Editing a nanobody against a bacterial transcriptional regulator

The target was a bacterial transcriptional regulator, possibly a single domain of it: MDAVLIAKERTSLSEDAFYEIVVWQVPSPVPGSGHRFKYRLALVVRGECVLRYDNERGKGDHRHIGEREEPFAFTTLEALLTAFERDMERMLA

The starting nanobody, numbered sequentially along its chain, was: QVQLVESGGGLVQAEGSLRLSCLVSGDYFFLYTAGWYRQAPGKQREFVARIGFSSMTNYADSVRGRFTISKDNSKKTLYLQMGSLQPEDTAVYYCRLSNVNTYWGQGTQVTVSS

Every structure and binding outcome described here was predicted by computation rather than measured.

The first mutant put leucine in place of the binder's Phe30 (CDR1) and aspartate in place of Phe53 (CDR2). Phe30 had rested on target Leu77 and Glu78, and Phe53 on Tyr19, Ile21, Leu81 and Phe84. The pair was predicted to strongly disfavor complex formation, so the starting design remained the parent. No reliable pose emerged. Burying a charge in a greasy patch is costly, which made aspartate a plausible but unproven cause.

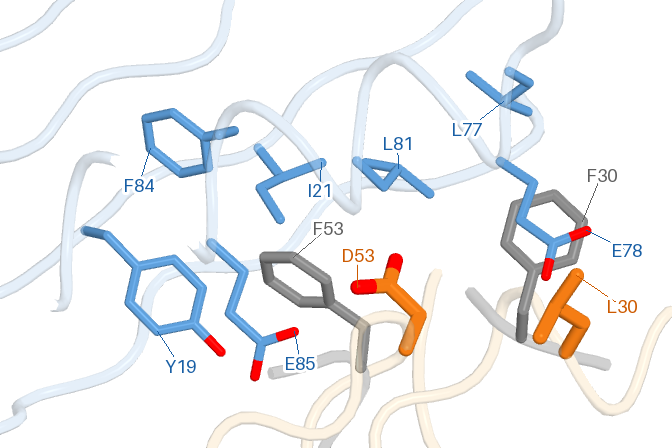
Leu30 and Asp53 near target Tyr19, Ile21, Leu77 and Leu81, with old side chains gray, new ones orange and target residues blue. In every panel, a dashed line is a polar contact in that particular model; the text goes by what most predictions agree on, which may be fewer bonds.

Next came phenylalanine in place of the binder's Leu31 (CDR1), which had touched target Ile6, Ala7 and Leu81, and glutamate in place of Asn99 (CDR3), which had touched Ala7 and hydrogen-bonded to the Lys8 backbone. These edits greatly weakened predicted binding. Phe31 additionally reached target Val23 and Leu77, but Glu99 traded the Lys8 bond for a backbone bond to Glu9, and binder Tyr28 lost its bond to target Gln25. Crowding or repulsion between the glutamates could have been responsible.

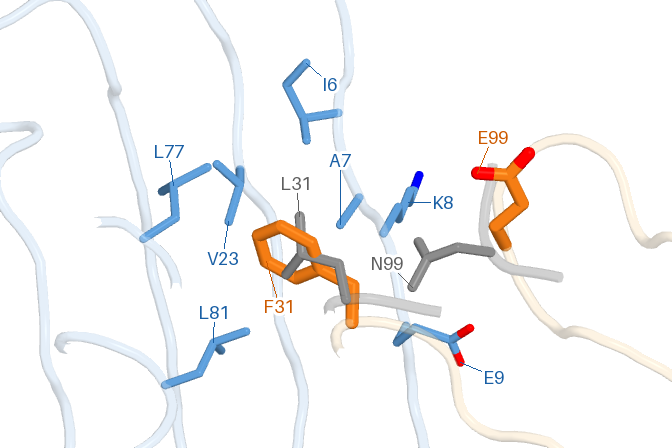
Phe31 and Glu99 beside target Ile6 to Glu9, Val23 and Leu81.

Arginine in place of the binder's Leu31 was paired with isoleucine in place of Val100, a CDR3 residue lying on target Leu5, Ile6 and Ala7. The mutant was expected to bind far more weakly and could not be placed with confidence. A charge in leucine's nonpolar site seemed the likelier problem, though the edits were not separated.

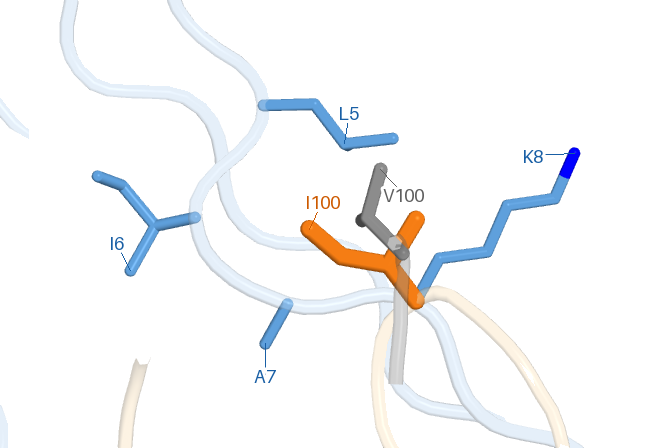
Ile100 beside target Leu5 to Lys8.

Tryptophan in place of the binder's Leu31 was tried alone, at the same site against target Ile6, Ala7 and Leu81. Its modelled binding was judged far worse than the parent's. With no dependable pose, the simplest inference was that the double ring was too large.

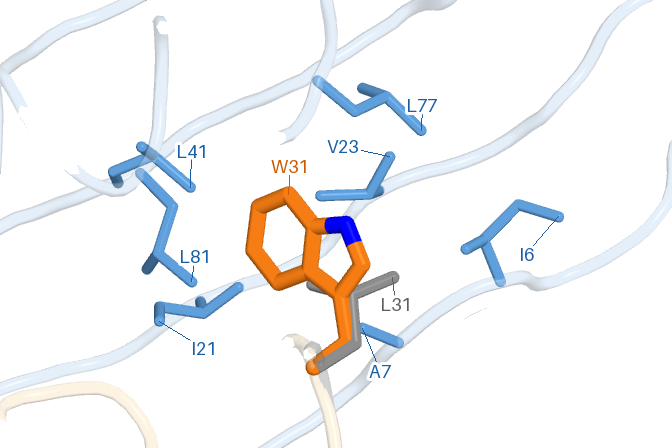
Trp31 among target Ile6, Ala7, Val23 and Leu81.

Threonine in place of Leu31 and proline in place of Asn99 again changed the binder's contacts with target Ile6 to Lys8 and Leu81. The prediction was that they impaired binding. Thr31 kept Ile6 and Ala7 and bonded to the Ile6 backbone, but no longer reached Leu81. Pro99, which cannot donate a hydrogen bond, merely leaned on Lys8. New contacts elsewhere apparently did not repay these losses.

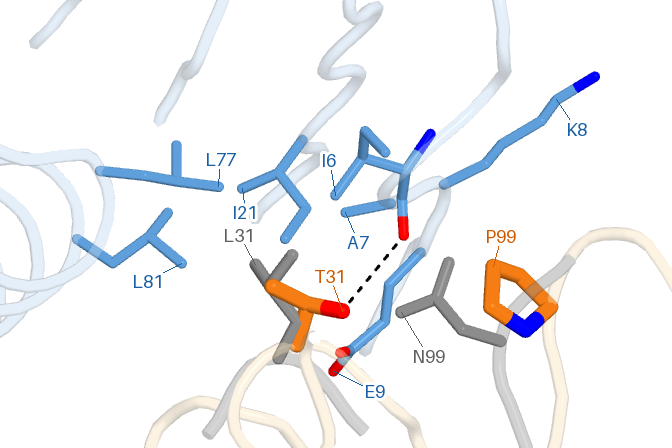
Thr31 and Pro99 near target Ile6 to Glu9 and Leu81.

Isoleucine went in place of both the binder's Phe53, from the patch around target Ile21, and Asn99, the partner of the Lys8 backbone. Complex formation was predicted to be heavily disfavored. No trustworthy pose was available to show whether the missing ring or the missing amide mattered more.

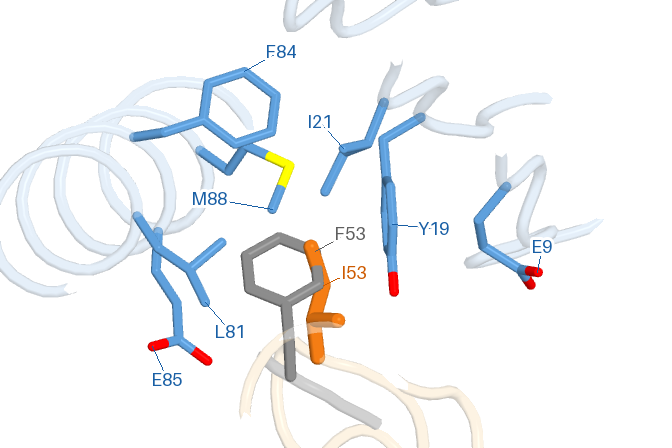
Ile53 near target Tyr19, Ile21, Leu81 and Phe84.

Histidine in place of the binder's Asn99 probed the contact with target Ala7 and Lys8 on its own. This edit weakened predicted binding. His99 bonded to the Ile6 backbone instead, and binder Val100 lost Ala7. Asparagine's compact amide probably suited this strand better than any of the replacements.

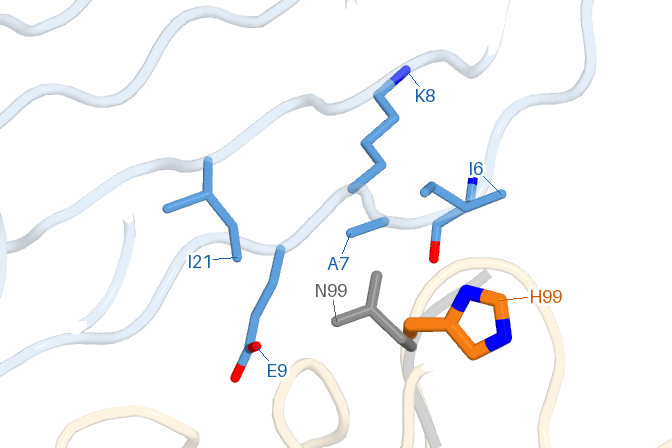
His99 beside target Ile6 to Glu9.

Leucine in place of the binder's Gly52 (CDR2), which had no steady contact, accompanied isoleucine in place of Phe53, which had touched target Tyr19, Ile21, Leu81 and Phe84. The pair was expected to improve binding and became the parent. Leu52 reached target Thr11, while Ile53 met Glu9, Ile21 and Leu81. Binder Ser54 moved from Glu85 to Tyr19, and Asn99 lost its Lys8 bond. Added packing at 52 may have outweighed the losses, but neither edit was isolated. Evidently neither the ring at 53 nor that bond was indispensable.

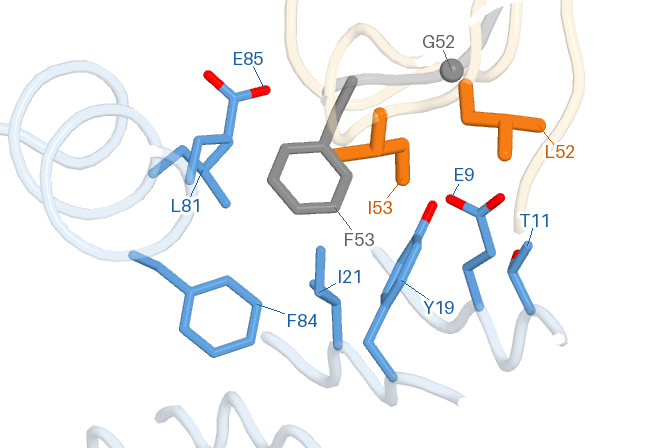
Leu52 and Ile53 near target Glu9, Thr11, Ile21 and Leu81.

The next mutant had serine in place of the binder's Phe30, then on target Leu77, Glu78 and Leu81, and glutamine in place of Leu52, on Thr11. Against the new parent, its computed binding was worse. Both polar side chains only grazed the target, suggesting that nonpolar packing had been lost without compensation.

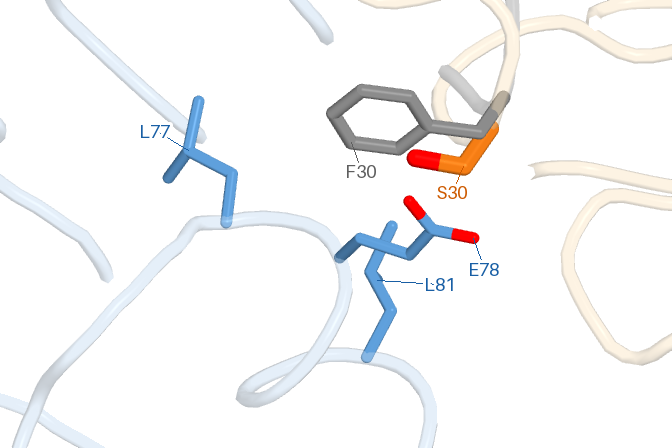
Ser30 beside target Leu77, Glu78 and Leu81.

Methionine in place of the binder's Leu31, on target Ile6, Ala7 and Leu81, came with tyrosine in place of Met56 (CDR2), on Leu13. They made little difference to predicted binding and were not kept. Met31 exchanged Leu81 for Val23, and Tyr56 still covered Leu13. Methionine, flexible and close to leucine in size, plausibly fitted where the rings had not.

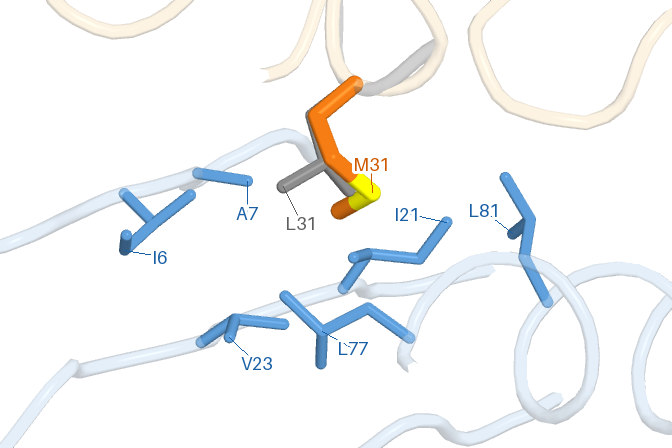
Met31 among target Ile6, Ala7, Val23 and Leu81.

Tyrosine was then put in place of the binder's Ser55 (CDR2), which had hydrogen-bonded to target Glu85. In the prediction, this disfavored complex formation. Tyr55 found no stable contact, probably because its rigid ring held the hydroxyl too far out to reach the carboxylate.

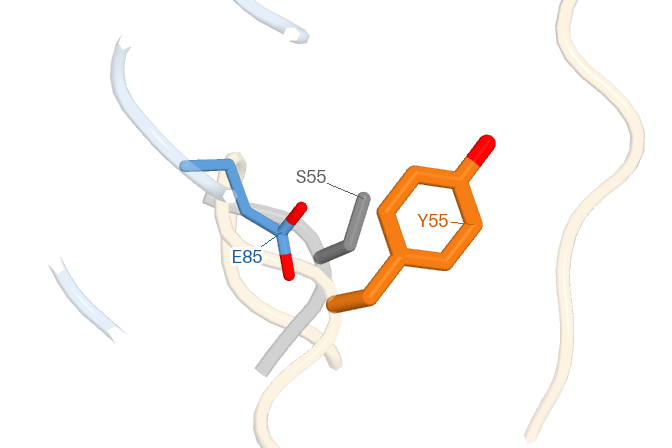
Tyr55 near target Glu85.

Lysine in place of Ser55 and tyrosine in place of Met56 altered the binder's contacts with target Glu85 and Leu13. Predicted binding stayed about the same, and so did the parent. Lys55 formed a salt bridge with Glu85 and Tyr56 kept Leu13, while binder Tyr28 lost its Gln25 bond. Exposed salt bridges often gain little because water competes for both charges.

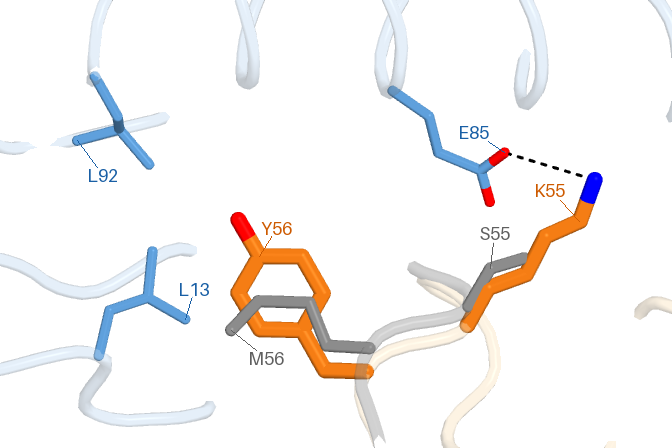
Lys55 and Tyr56 near target Leu13, Glu85 and Leu92.

Isoleucine went in place of the binder's Tyr28 (CDR1), which had packed against target Ile6 and Leu77 and bonded to Gln25. The edit was expected to weaken binding. Ile28 made no lasting contact, presumably lacking both the reach and the hydroxyl of tyrosine.

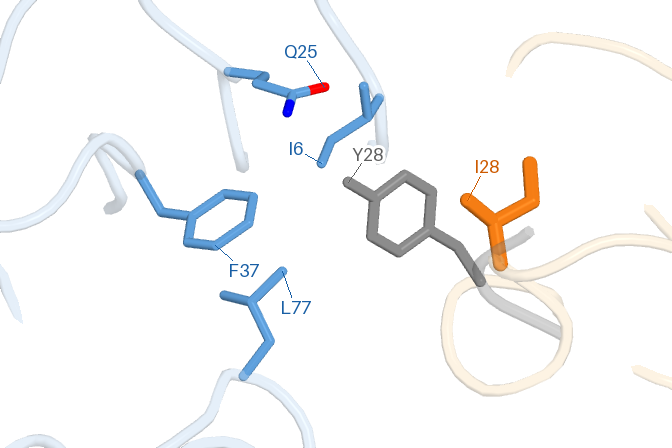
Ile28 near target Ile6, Gln25, Phe37 and Leu77.

Histidine in place of the binder's Ser54 and asparagine in place of Ser55 replaced the hydrogen-bond partners of target Tyr19 and Glu85, respectively. Modelled binding was judged equivalent, and the parent was retained. His54 lay against both target residues, Asn55 only brushed Glu85, and binder Asn99 regained its Lys8 bond. Gains and losses seemed to cancel.

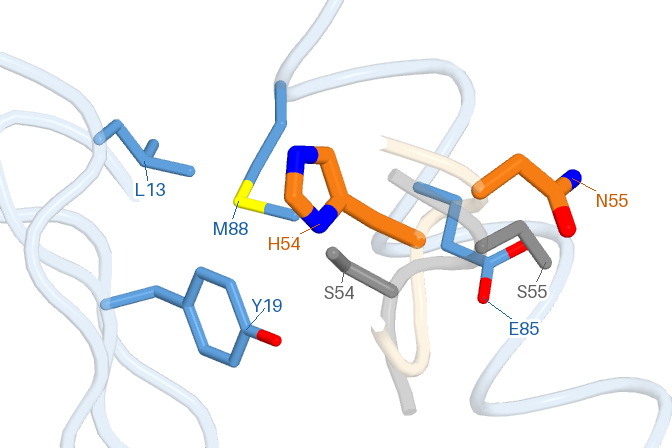
His54 and Asn55 near target Tyr19 and Glu85.

Tyrosine in place of the binder's Leu52 changed the side chain lying on target Thr11. It improved predicted binding, and this mutant became the parent. Tyr52 likewise touched only Thr11, so the contacts did not explain the gain, although a flat ring may have covered the strand better.

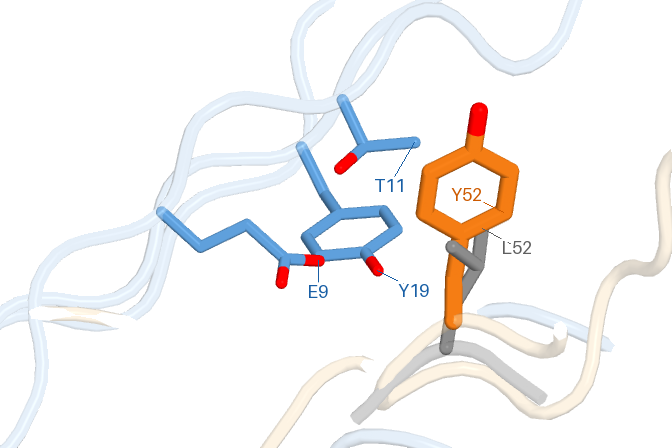
Tyr52 beside target Glu9, Thr11 and Tyr19.

Threonine was tried in place of the binder's Ser55, by then only faintly in contact with target Glu85. The edit was predicted to favor complex formation and was carried forward. Thr55 bonded to Glu85, including a backbone bond, and to Glu89. The binder also shifted: Tyr52 gained Leu13 and Tyr19, Ile53 left Glu9 and Ile21 for Glu85, and Ser54 lost a backbone bond to Tyr19. Threonine's branch may have steadied a short hydroxyl side chain against the acidic helix.

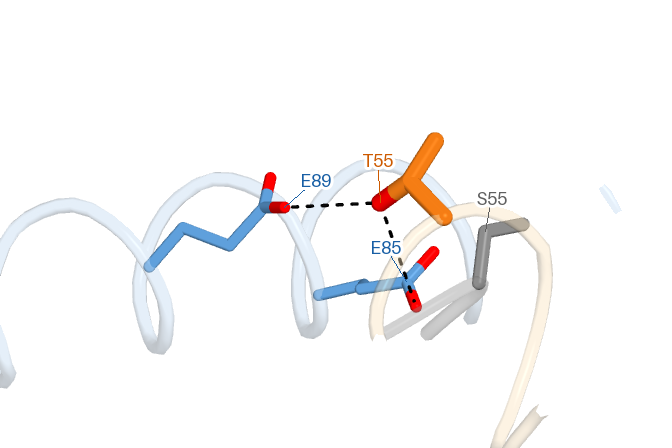
Thr55 beside target Glu85 and Glu89, with the old binder laid onto the new pose.

Glutamine in place of the binder's Tyr28 came with phenylalanine in place of Tyr52. Tyr28 had contacted target Ile6, Gln25, Phe37 and Leu77, and Tyr52 had covered Thr11, Leu13 and Tyr19. Predicted binding fell sharply. Phe52 kept its partners, whereas Gln28 scarcely reached Leu77 and framework Asn73 lost a bond to target Glu78. Together with the Ile28 result, this pointed toward position 28, without clearing Phe52.

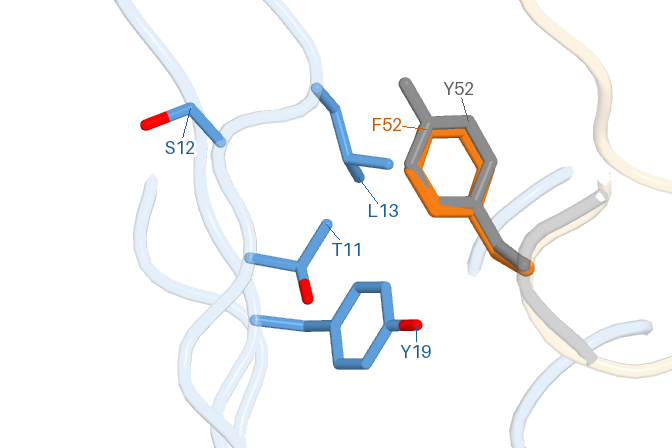
Phe52 beside target Thr11, Leu13 and Tyr19.

Asparagine in place of the binder's Ser98 (CDR3), which had grazed target Glu9, was combined with isoleucine in place of Val100, then on Leu5, Ala7 and Lys8. The pair was expected to improve binding and was kept. Asn98 remained peripheral, while Ile100 added Ile6 and binder Tyr28 lost Phe37. Fuller coverage of the strand was a plausible reason, though not an isolated one. The result also cast further suspicion on arginine in the earlier Ile100 mutant.

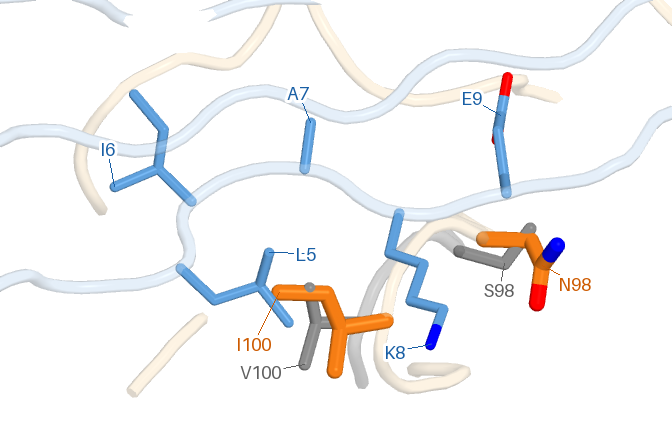
Asn98 and Ile100 beside target Leu5 to Glu9.

That mutant was the best design overall. It carried Tyr52, Ile53, Thr55, Asn98 and Ile100, had a confidently modelled interface, and was predicted to bind far better than the start. Its sequence was: QVQLVESGGGLVQAEGSLRLSCLVSGDYFFLYTAGWYRQAPGKQREFVARIYISTMTNYADSVRGRFTISKDNSKKTLYLQMGSLQPEDTAVYYCRLNNINTYWGQGTQVTVSS

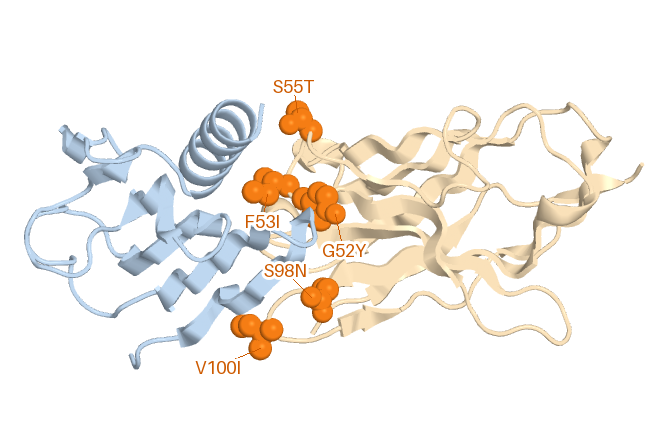
The final complex, with the target pale blue, the binder pale orange and side chains that differ from the start as orange spheres.

The predictions favored a binder that covered the target's nonpolar surface and offered hydrogen bonds at its edges. In CDR1, that meant tyrosine at 28 for target Ile6, Leu77 and Gln25, phenylalanine at 30 for Leu77 and Glu78, and a leucine-sized hydrophobe at 31 for Ile6, Ala7 and Leu81. In CDR2, they favored tyrosine at 52 over target Thr11, Leu13 and Tyr19, hydrophobes at 53 and 56 against Leu81 and Leu13, and small hydroxyl side chains at 54 and 55, especially Thr55, facing Glu85 and Glu89. In CDR3, they favored Asn99 and a branched hydrophobe at 100 along target Leu5 to Lys8.

The predictions argued against replacing binder Tyr28 or Asn99, and against tryptophan at 31 or tyrosine at 55. Less certainly, since those edits came in pairs, they also disfavored charges at 31 and 53, phenylalanine or threonine at 31, and polar replacements such as serine at 30 and glutamine at 52.